# Tuning a nanobody against an EthD domain-containing protein

The target is an EthD domain-containing protein from Alphaproteobacteria: MTVTLITLLKRREGMSKADFIRYYEETHRLIGEQVLAGHATRYVRRFLHPADGTEQHEDADVVTEIDFPDQAACDACLTALADPATAAMIAADEENLFDRNRIRMFTVEEHQSALPPLPR

The starting nanobody, numbered sequentially along its chain: QVQLVESGGGLVQPGGSLRLSCAASGFNLFFAHMTWVRQAPGKGPEWIAVIERIYGLPRTDSTKGRFTISRDNAKNTLYLQMTSLKPEDTALYYCAKLKSPDDPTDYDYRGPGTQVTVSS

A model of the two together, with the target as the first chain:
Amino acid sequence: MTVTLITLLKRREGMSKADFIRYYEETHRLIGEQVLAGHATRYVRRFLHPADGTEQHEDADVVTEIDFPDQAACDACLTALADPATAAMIAADEENLFDRNRIRMFTVEEHQSALPPLPR
Amino acid sequence: QVQLVESGGGLVQPGGSLRLSCAASGFNLFFAHMTWVRQAPGKGPEWIAVIERIYGLPRTDSTKGRFTISRDNAKNTLYLQMTSLKPEDTALYYCAKLKSPDDPTDYDYRGPGTQVTVSS
Repeated sequence: MTVTLITLLKRREGMSKADFIRYYEETHRLIGEQVLAGHATRYVRRFLHPADGTEQHEDADVVTEIDFPDQAACDACLTALADPATAAMIAADEENLFDRNRIRMFTVEEHQSALPPLPR
Repeated sequence: QVQLVESGGGLVQPGGSLRLSCAASGFNLFFAHMTWVRQAPGKGPEWIAVIERIYGLPRTDSTKGRFTISRDNAKNTLYLQMTSLKPEDTALYYCAKLKSPDDPTDYDYRGPGTQVTVSS
């Protein structure tokens, strides 16, 4: 059974949203891909822009999704992240990018509706 | 229900070693920031060590390298390895689940604690 981790993240203080997206996709994403390789089946970053155009303090800047084929794959990946050298490297990168007090991780209980096909 | 239960305390001679355990239930320890705190009679709480979610990066403050925080994700258990124990280490030791890795006073759950007594 597919396991999904959702993470909500906020850019660190003093960072513009444009710089946040650039650093994320040019640096952090590559680190994530290296660590997730061999474990995860999907790694998605969804950068959020308020639909009404108004930023609020409680808003996240990005929602990430990481999918694993099963719980064993997820557990193995999380164990690999706990290797001391790996953990130190990732934590240092997180300090460059995120407000660490605003990182929130969730497991997912997914429910799906069947919707009619779109009209022609 | 979140529960934390400490064990491994007892009477030990100066210069001795002791490993405290904190068994967690109701949540996956891997996703939580955790701390060890001690409280001696008539004194305020003293924060010993913090370990961050996932990465397991330990931070220690008051023990000058004598105490090491760690965890075993398979057993959902947090540890405090204490060495070179001194009479001033005598206290009730408890673990706590933190809301933030940067504020060891901001916890929402703690265990009842385990007594450590360092005496001849």

Every structure and every verdict on binding here comes from computation, not measurement.

## Tryptophan in place of Phe30

Tryptophan in place of the nanobody's Phe30, in CDR1, is expected to enhance affinity. Phenylalanine rests against the target's helical Leu78. The larger indole keeps that contact and reaches Thr79 and Ala82, while the binder's Ile54 also meets Leu78. Covering more of the helix probably explains the gain, and this mutant becomes the reference.

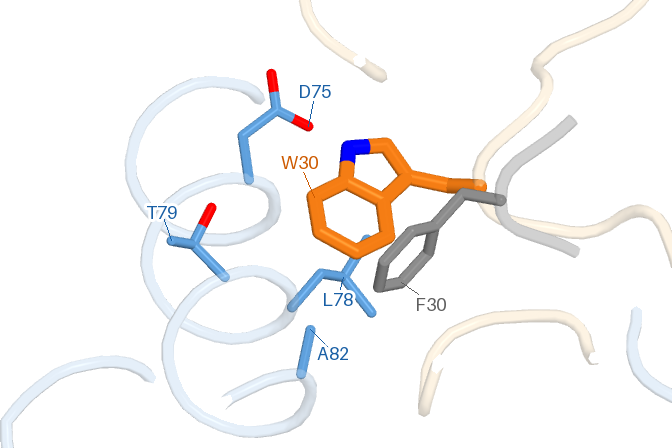
Phe30 (gray) changed to tryptophan (orange), with target residues Asp75, Leu78, Thr79 and Ala82 in blue. Dashes in these pictures mark polar contacts in a single prediction; the discussion ignores those that don't recur across predictions.

## Methionine in place of Phe31

Next door, methionine in place of Phe31 is predicted to be very damaging. The ring normally touches the target's Leu78 and two strand residues, Leu5 and Met105. A flexible chain may fill this hydrophobic patch poorly, though the mutant gives no reliable structure to check.

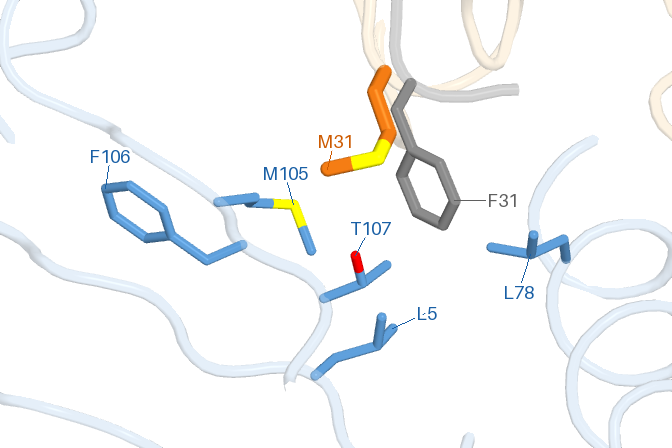
Phe31 changed to methionine, with target Leu5, Leu78 and Met105.

## Glutamine in place of Glu52

In CDR2, glutamine in place of Glu52 ranks worse. Similar in size but neutral, it cannot keep the salt bridge to the target's loop residue Arg100, which suggests that charge matters. A hydrogen bond from the binder's Arg53 to the backbone of target Ile103 also disappears.

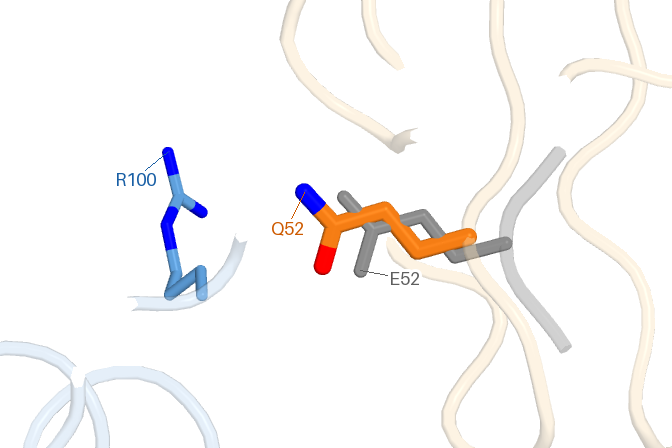
Glu52 changed to glutamine, with target Arg100.

## Asparagine in place of Arg53

Asparagine in place of Arg53 is expected to hurt. Arginine lies against the target's Ile103 as well as bonding to its backbone. Asparagine seems too short for either job and only grazes target Met105.

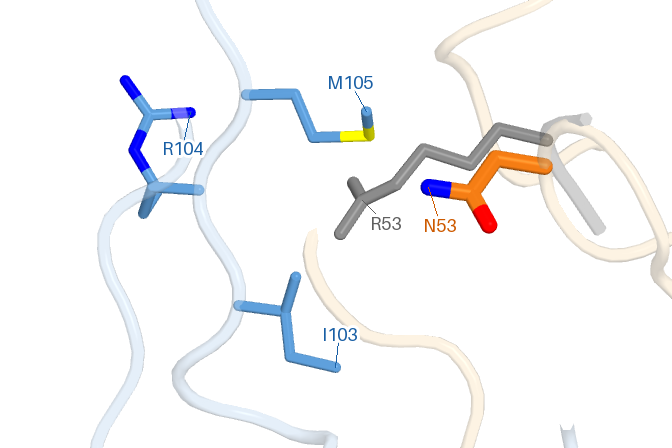
Arg53 changed to asparagine, with target Ile103, Arg104 and Met105.

## Valine in place of Phe31

With valine in place of Phe31, the nanobody is expected to be a much weaker binder. Its placement on the target is uncertain, but valine, although hydrophobic, is probably too small to span the target's Leu5, Leu78 and Met105.

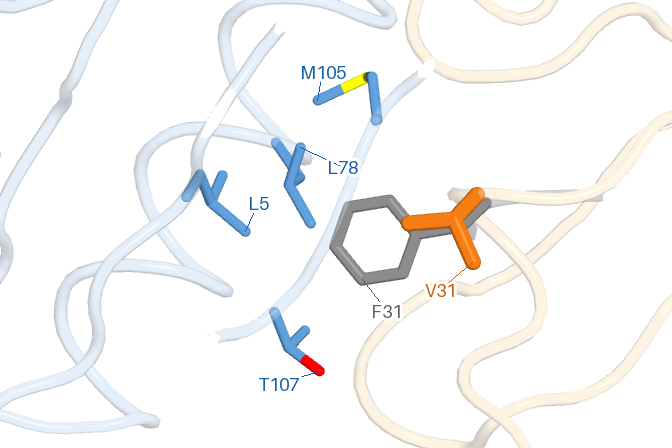
Phe31 changed to valine, with target Leu5, Leu78 and Met105.

## Threonine in place of Arg53

Threonine in place of Arg53 is expected to reduce affinity. No dependable binding geometry emerges, so we can only infer that another short side chain misses arginine's hold on target Ile103.

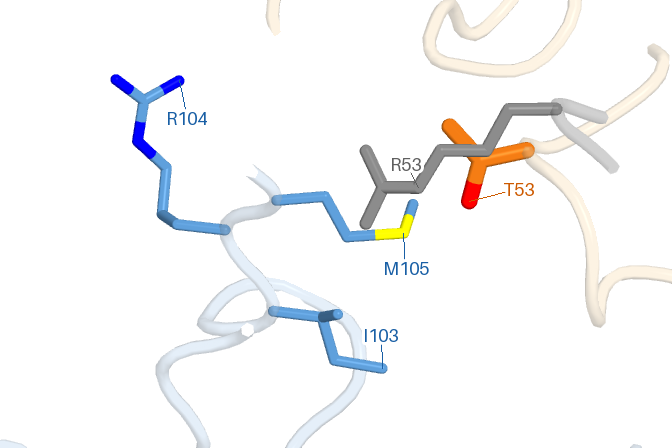
Arg53 changed to threonine, with target Ile103, Arg104 and Met105.

## Methionine in place of Ile54

Methionine in place of Ile54 ranks worse. Isoleucine sits between the target's Leu78, Leu81 and Met105, whereas methionine meets Ile103 and Met105, and the nanobody shifts. Its Trp30 trades target Thr79 and Ala82 for Leu81, and its Ser100 loses a hydrogen bond to target Asn101. The compact, branched isoleucine may help seat the whole interface.

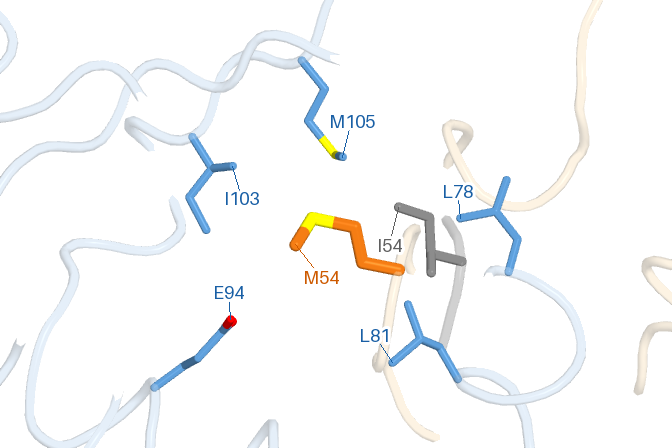
Ile54 changed to methionine, with target Leu78, Leu81, Ile103 and Met105.

## Tyrosine in place of Glu52

Tyrosine in place of Glu52 is predicted to be damaging. The ring hardly reaches target Arg100, and the binder's Arg53 loses its hydrogen bond. The binder's Arg59 is no longer near the similarly charged Arg100, but any relief apparently cannot repay the missing salt bridge.

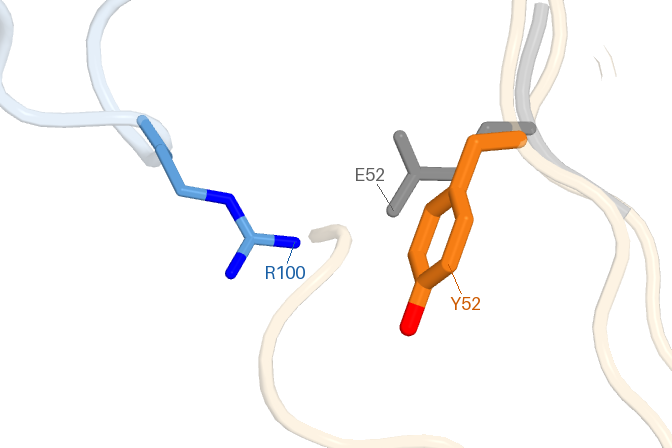
Glu52 changed to tyrosine, with target Arg100.

## Tyrosine in place of Arg59

Tyrosine in place of Arg59 is predicted to be tolerated, ranking about level with the reference. It removes a positive charge near target Arg100, but finds no lasting contact, and the binder's Arg53 loses its hydrogen bond. These effects may be small or may cancel. The change is not kept.

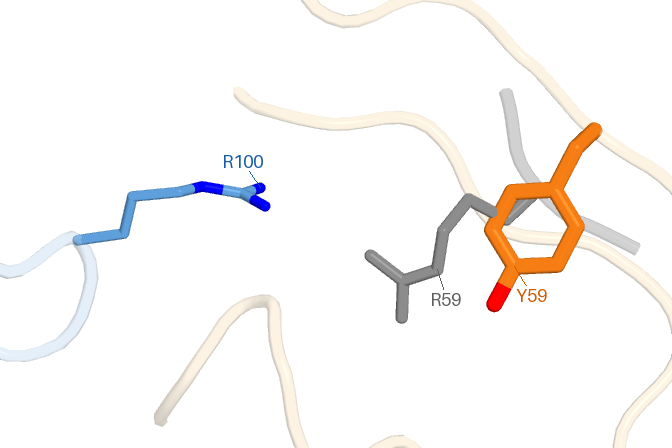
Arg59 changed to tyrosine, with target Arg100.

## Aspartate in place of Glu52

Aspartate in place of Glu52 is expected to leave affinity about unchanged. The shorter acid still pairs with target Arg100. The binder's Arg53 loses its hydrogen bond here too, so lost charge is the likelier problem with glutamine and tyrosine at position 52. The reference retains glutamate.

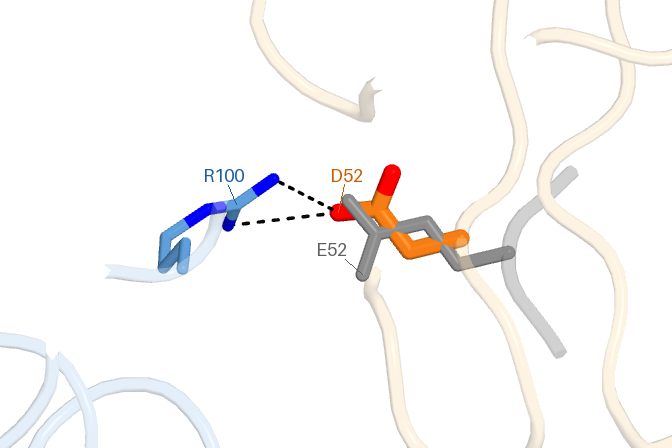
Glu52 changed to aspartate, with target Arg100.

## Valine in place of Pro58

Valine in place of Pro58 is expected to enhance affinity greatly. The contacts do not explain this: neither residue consistently touches the target, and the binder's Phe31 even loses contact with target Leu78. Removing proline's backbone constraint might let CDR2 settle more favorably. This mutant, carrying Trp30 and Val58, is the new reference.

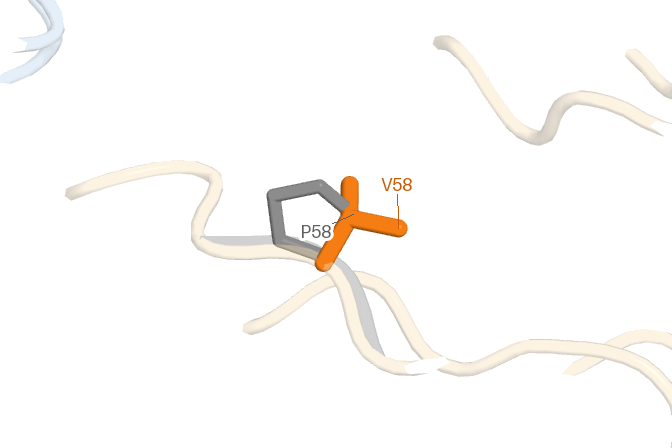
Pro58 changed to valine, with no target residue close enough to show.

## Methionine in place of Glu52

Methionine in place of Glu52 ranks far worse. It has length but no charge, and merely brushes target Arg100, again pointing to the value of the salt bridge.

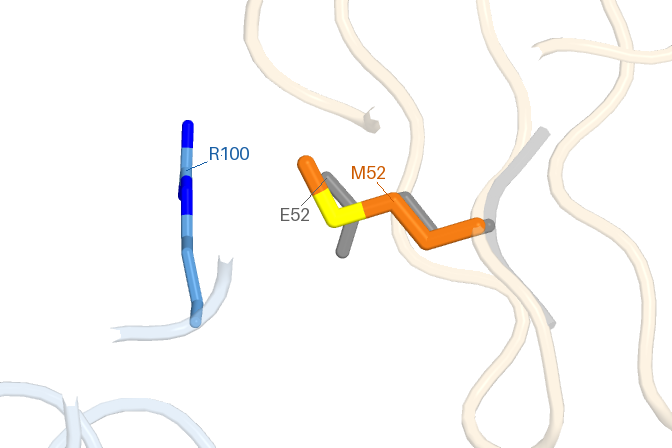
Glu52 changed to methionine, with target Arg100.

## Tryptophan in place of Phe31

The mutant with tryptophan in place of Phe31 is expected to be a weaker binder. It keeps the target's Leu5 and Met105 and regains Leu78, so contacts alone do not account for the result. The patch may simply fit a phenyl ring better than a bulkier indole.

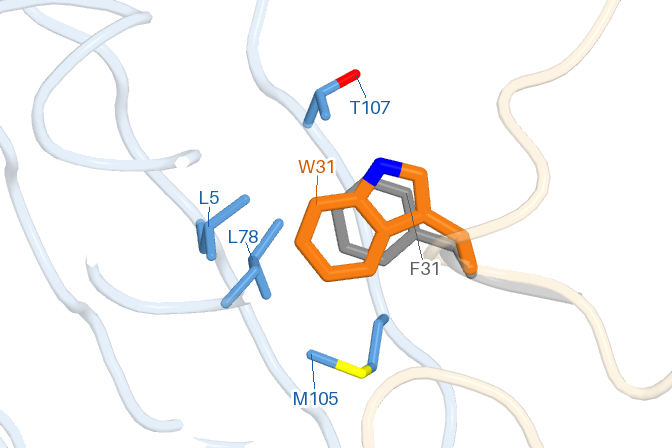
Phe31 changed to tryptophan, with target Leu5, Leu78 and Met105.

## Lysine in place of Glu52

Lysine in place of Glu52 is expected to reduce affinity sharply. The modelled complex is too uncertain to interpret, but reversing the charge plausibly turns attraction to target Arg100 into repulsion.

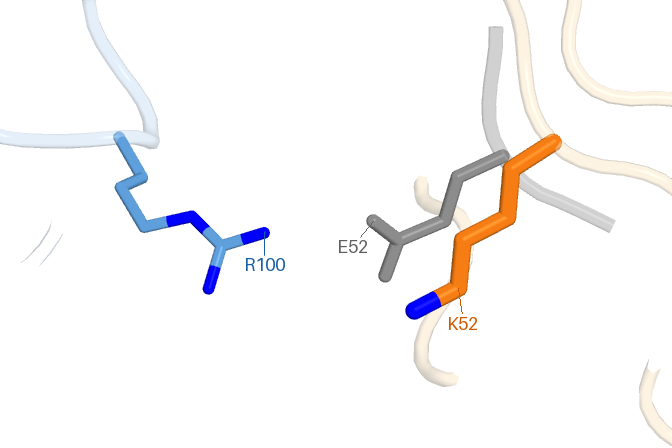
Glu52 changed to lysine, with target Arg100.

## Lysine in place of Arg53

Lysine in place of Arg53 is expected to hurt. It preserves the positive charge and the hydrogen bond to the backbone of target Ile103, yet no longer nestles against that residue. Arginine's broad, flat tip may supply a fit that lysine cannot.

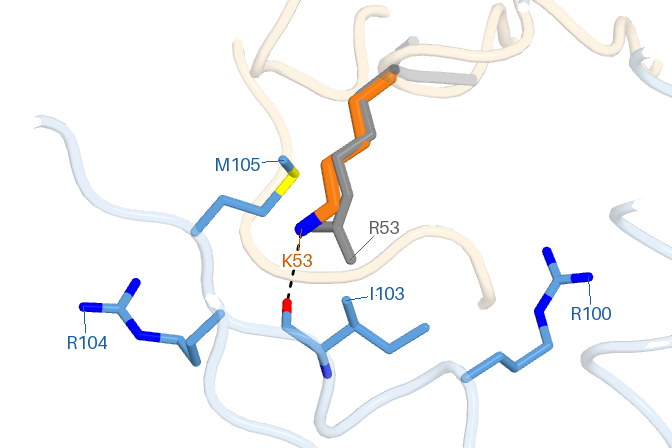
Arg53 changed to lysine, with target Arg100, Ile103 and Met105.

## Proline in place of Trp30

Proline in place of Trp30 is predicted to be severely damaging. Contact with target Leu78 survives, but Thr79 and Ala82 are left uncovered. Lost helix coverage is a likely cause, and proline may also distort CDR1.

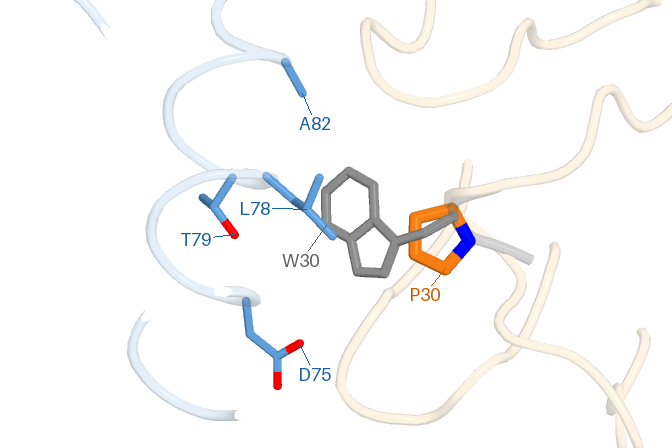
Trp30 changed to proline, with target Leu78, Thr79 and Ala82.

## Glutamate in place of Tyr55

Glutamate in place of Tyr55 ranks worse. Tyrosine lies against the target's helical Leu81, Ala87, Ile90 and Glu94, and hydrogen-bonds to Glu94. Glutamate retains only the packing against Ala87 and puts a negative charge near Glu94, probably a double cost. In the binder, Phe31 regains target Leu78 while Arg53 loses its hydrogen bond.

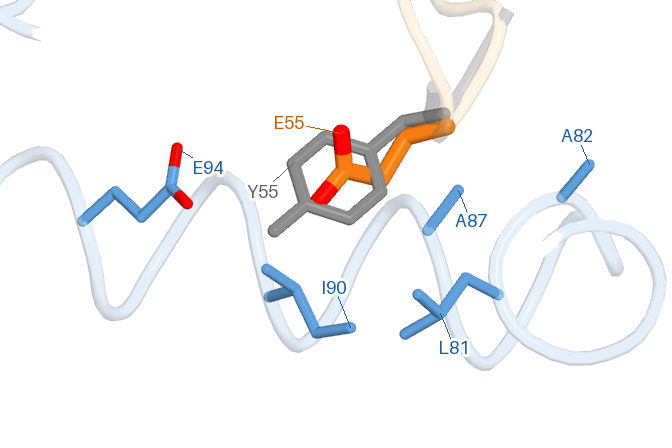
Tyr55 changed to glutamate, with target Leu81, Ala87, Ile90 and Glu94.

## Leucine in place of Tyr55

Leucine in place of Tyr55 is predicted to be advantageous. It gives up the target's Glu94, keeps Leu81, Ala87 and Ile90, and adds Ala91, although the binder's Ile54 loses touch with Leu81. Nonpolar fit appears to matter more here than the hydrogen bond, and the change is kept.

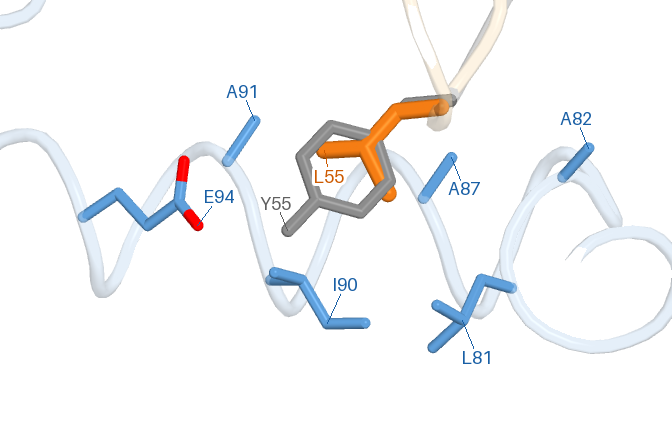
Tyr55 changed to leucine, with target Leu81, Ala87, Ile90, Ala91 and Glu94.

## What this target wants from a binder

The best design combines Trp30, Leu55 and Val58. Its interface is confidently modelled, and it is expected to be a much stronger binder than the starting nanobody.

Its sequence: QVQLVESGGGLVQPGGSLRLSCAASGFNLWFAHMTWVRQAPGKGPEWIAVIERILGLVRTDSTKGRFTISRDNAKNTLYLQMTSLKPEDTALYYCAKLKSPDDPTDYDYRGPGTQVTVSS

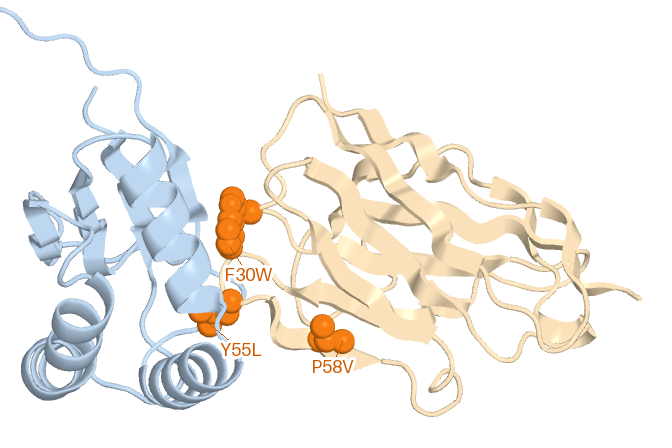
The final complex, with the target pale blue, the nanobody pale orange and the changed side chains as orange spheres.

The predictions favor well-fitted hydrophobic side chains against the target's helices and strands. On the binder, that means tryptophan at 30 to cover the Leu78 helix, phenylalanine at 31 against target Leu5 and Met105, isoleucine at 54 between Leu78 and Met105, and leucine at 55 on the patch around Ala87 and Ile90.

At the target's loop, they favor an acid at binder position 52 to pair with Arg100, and arginine at 53 to hold Ile103. In CDR3, Pro101 and Asp102 also meet Arg100, and Asp102 bonds to target Asn101, though neither binder position is tested. Valine is strongly preferred to proline at 58, despite having no steady contact.

The predictions argue against neutral or positive residues at 52, shorter side chains at 53, either shrinking or enlarging Phe31, proline at 30, methionine at 54, and a negative charge at 55 facing the target's Glu94.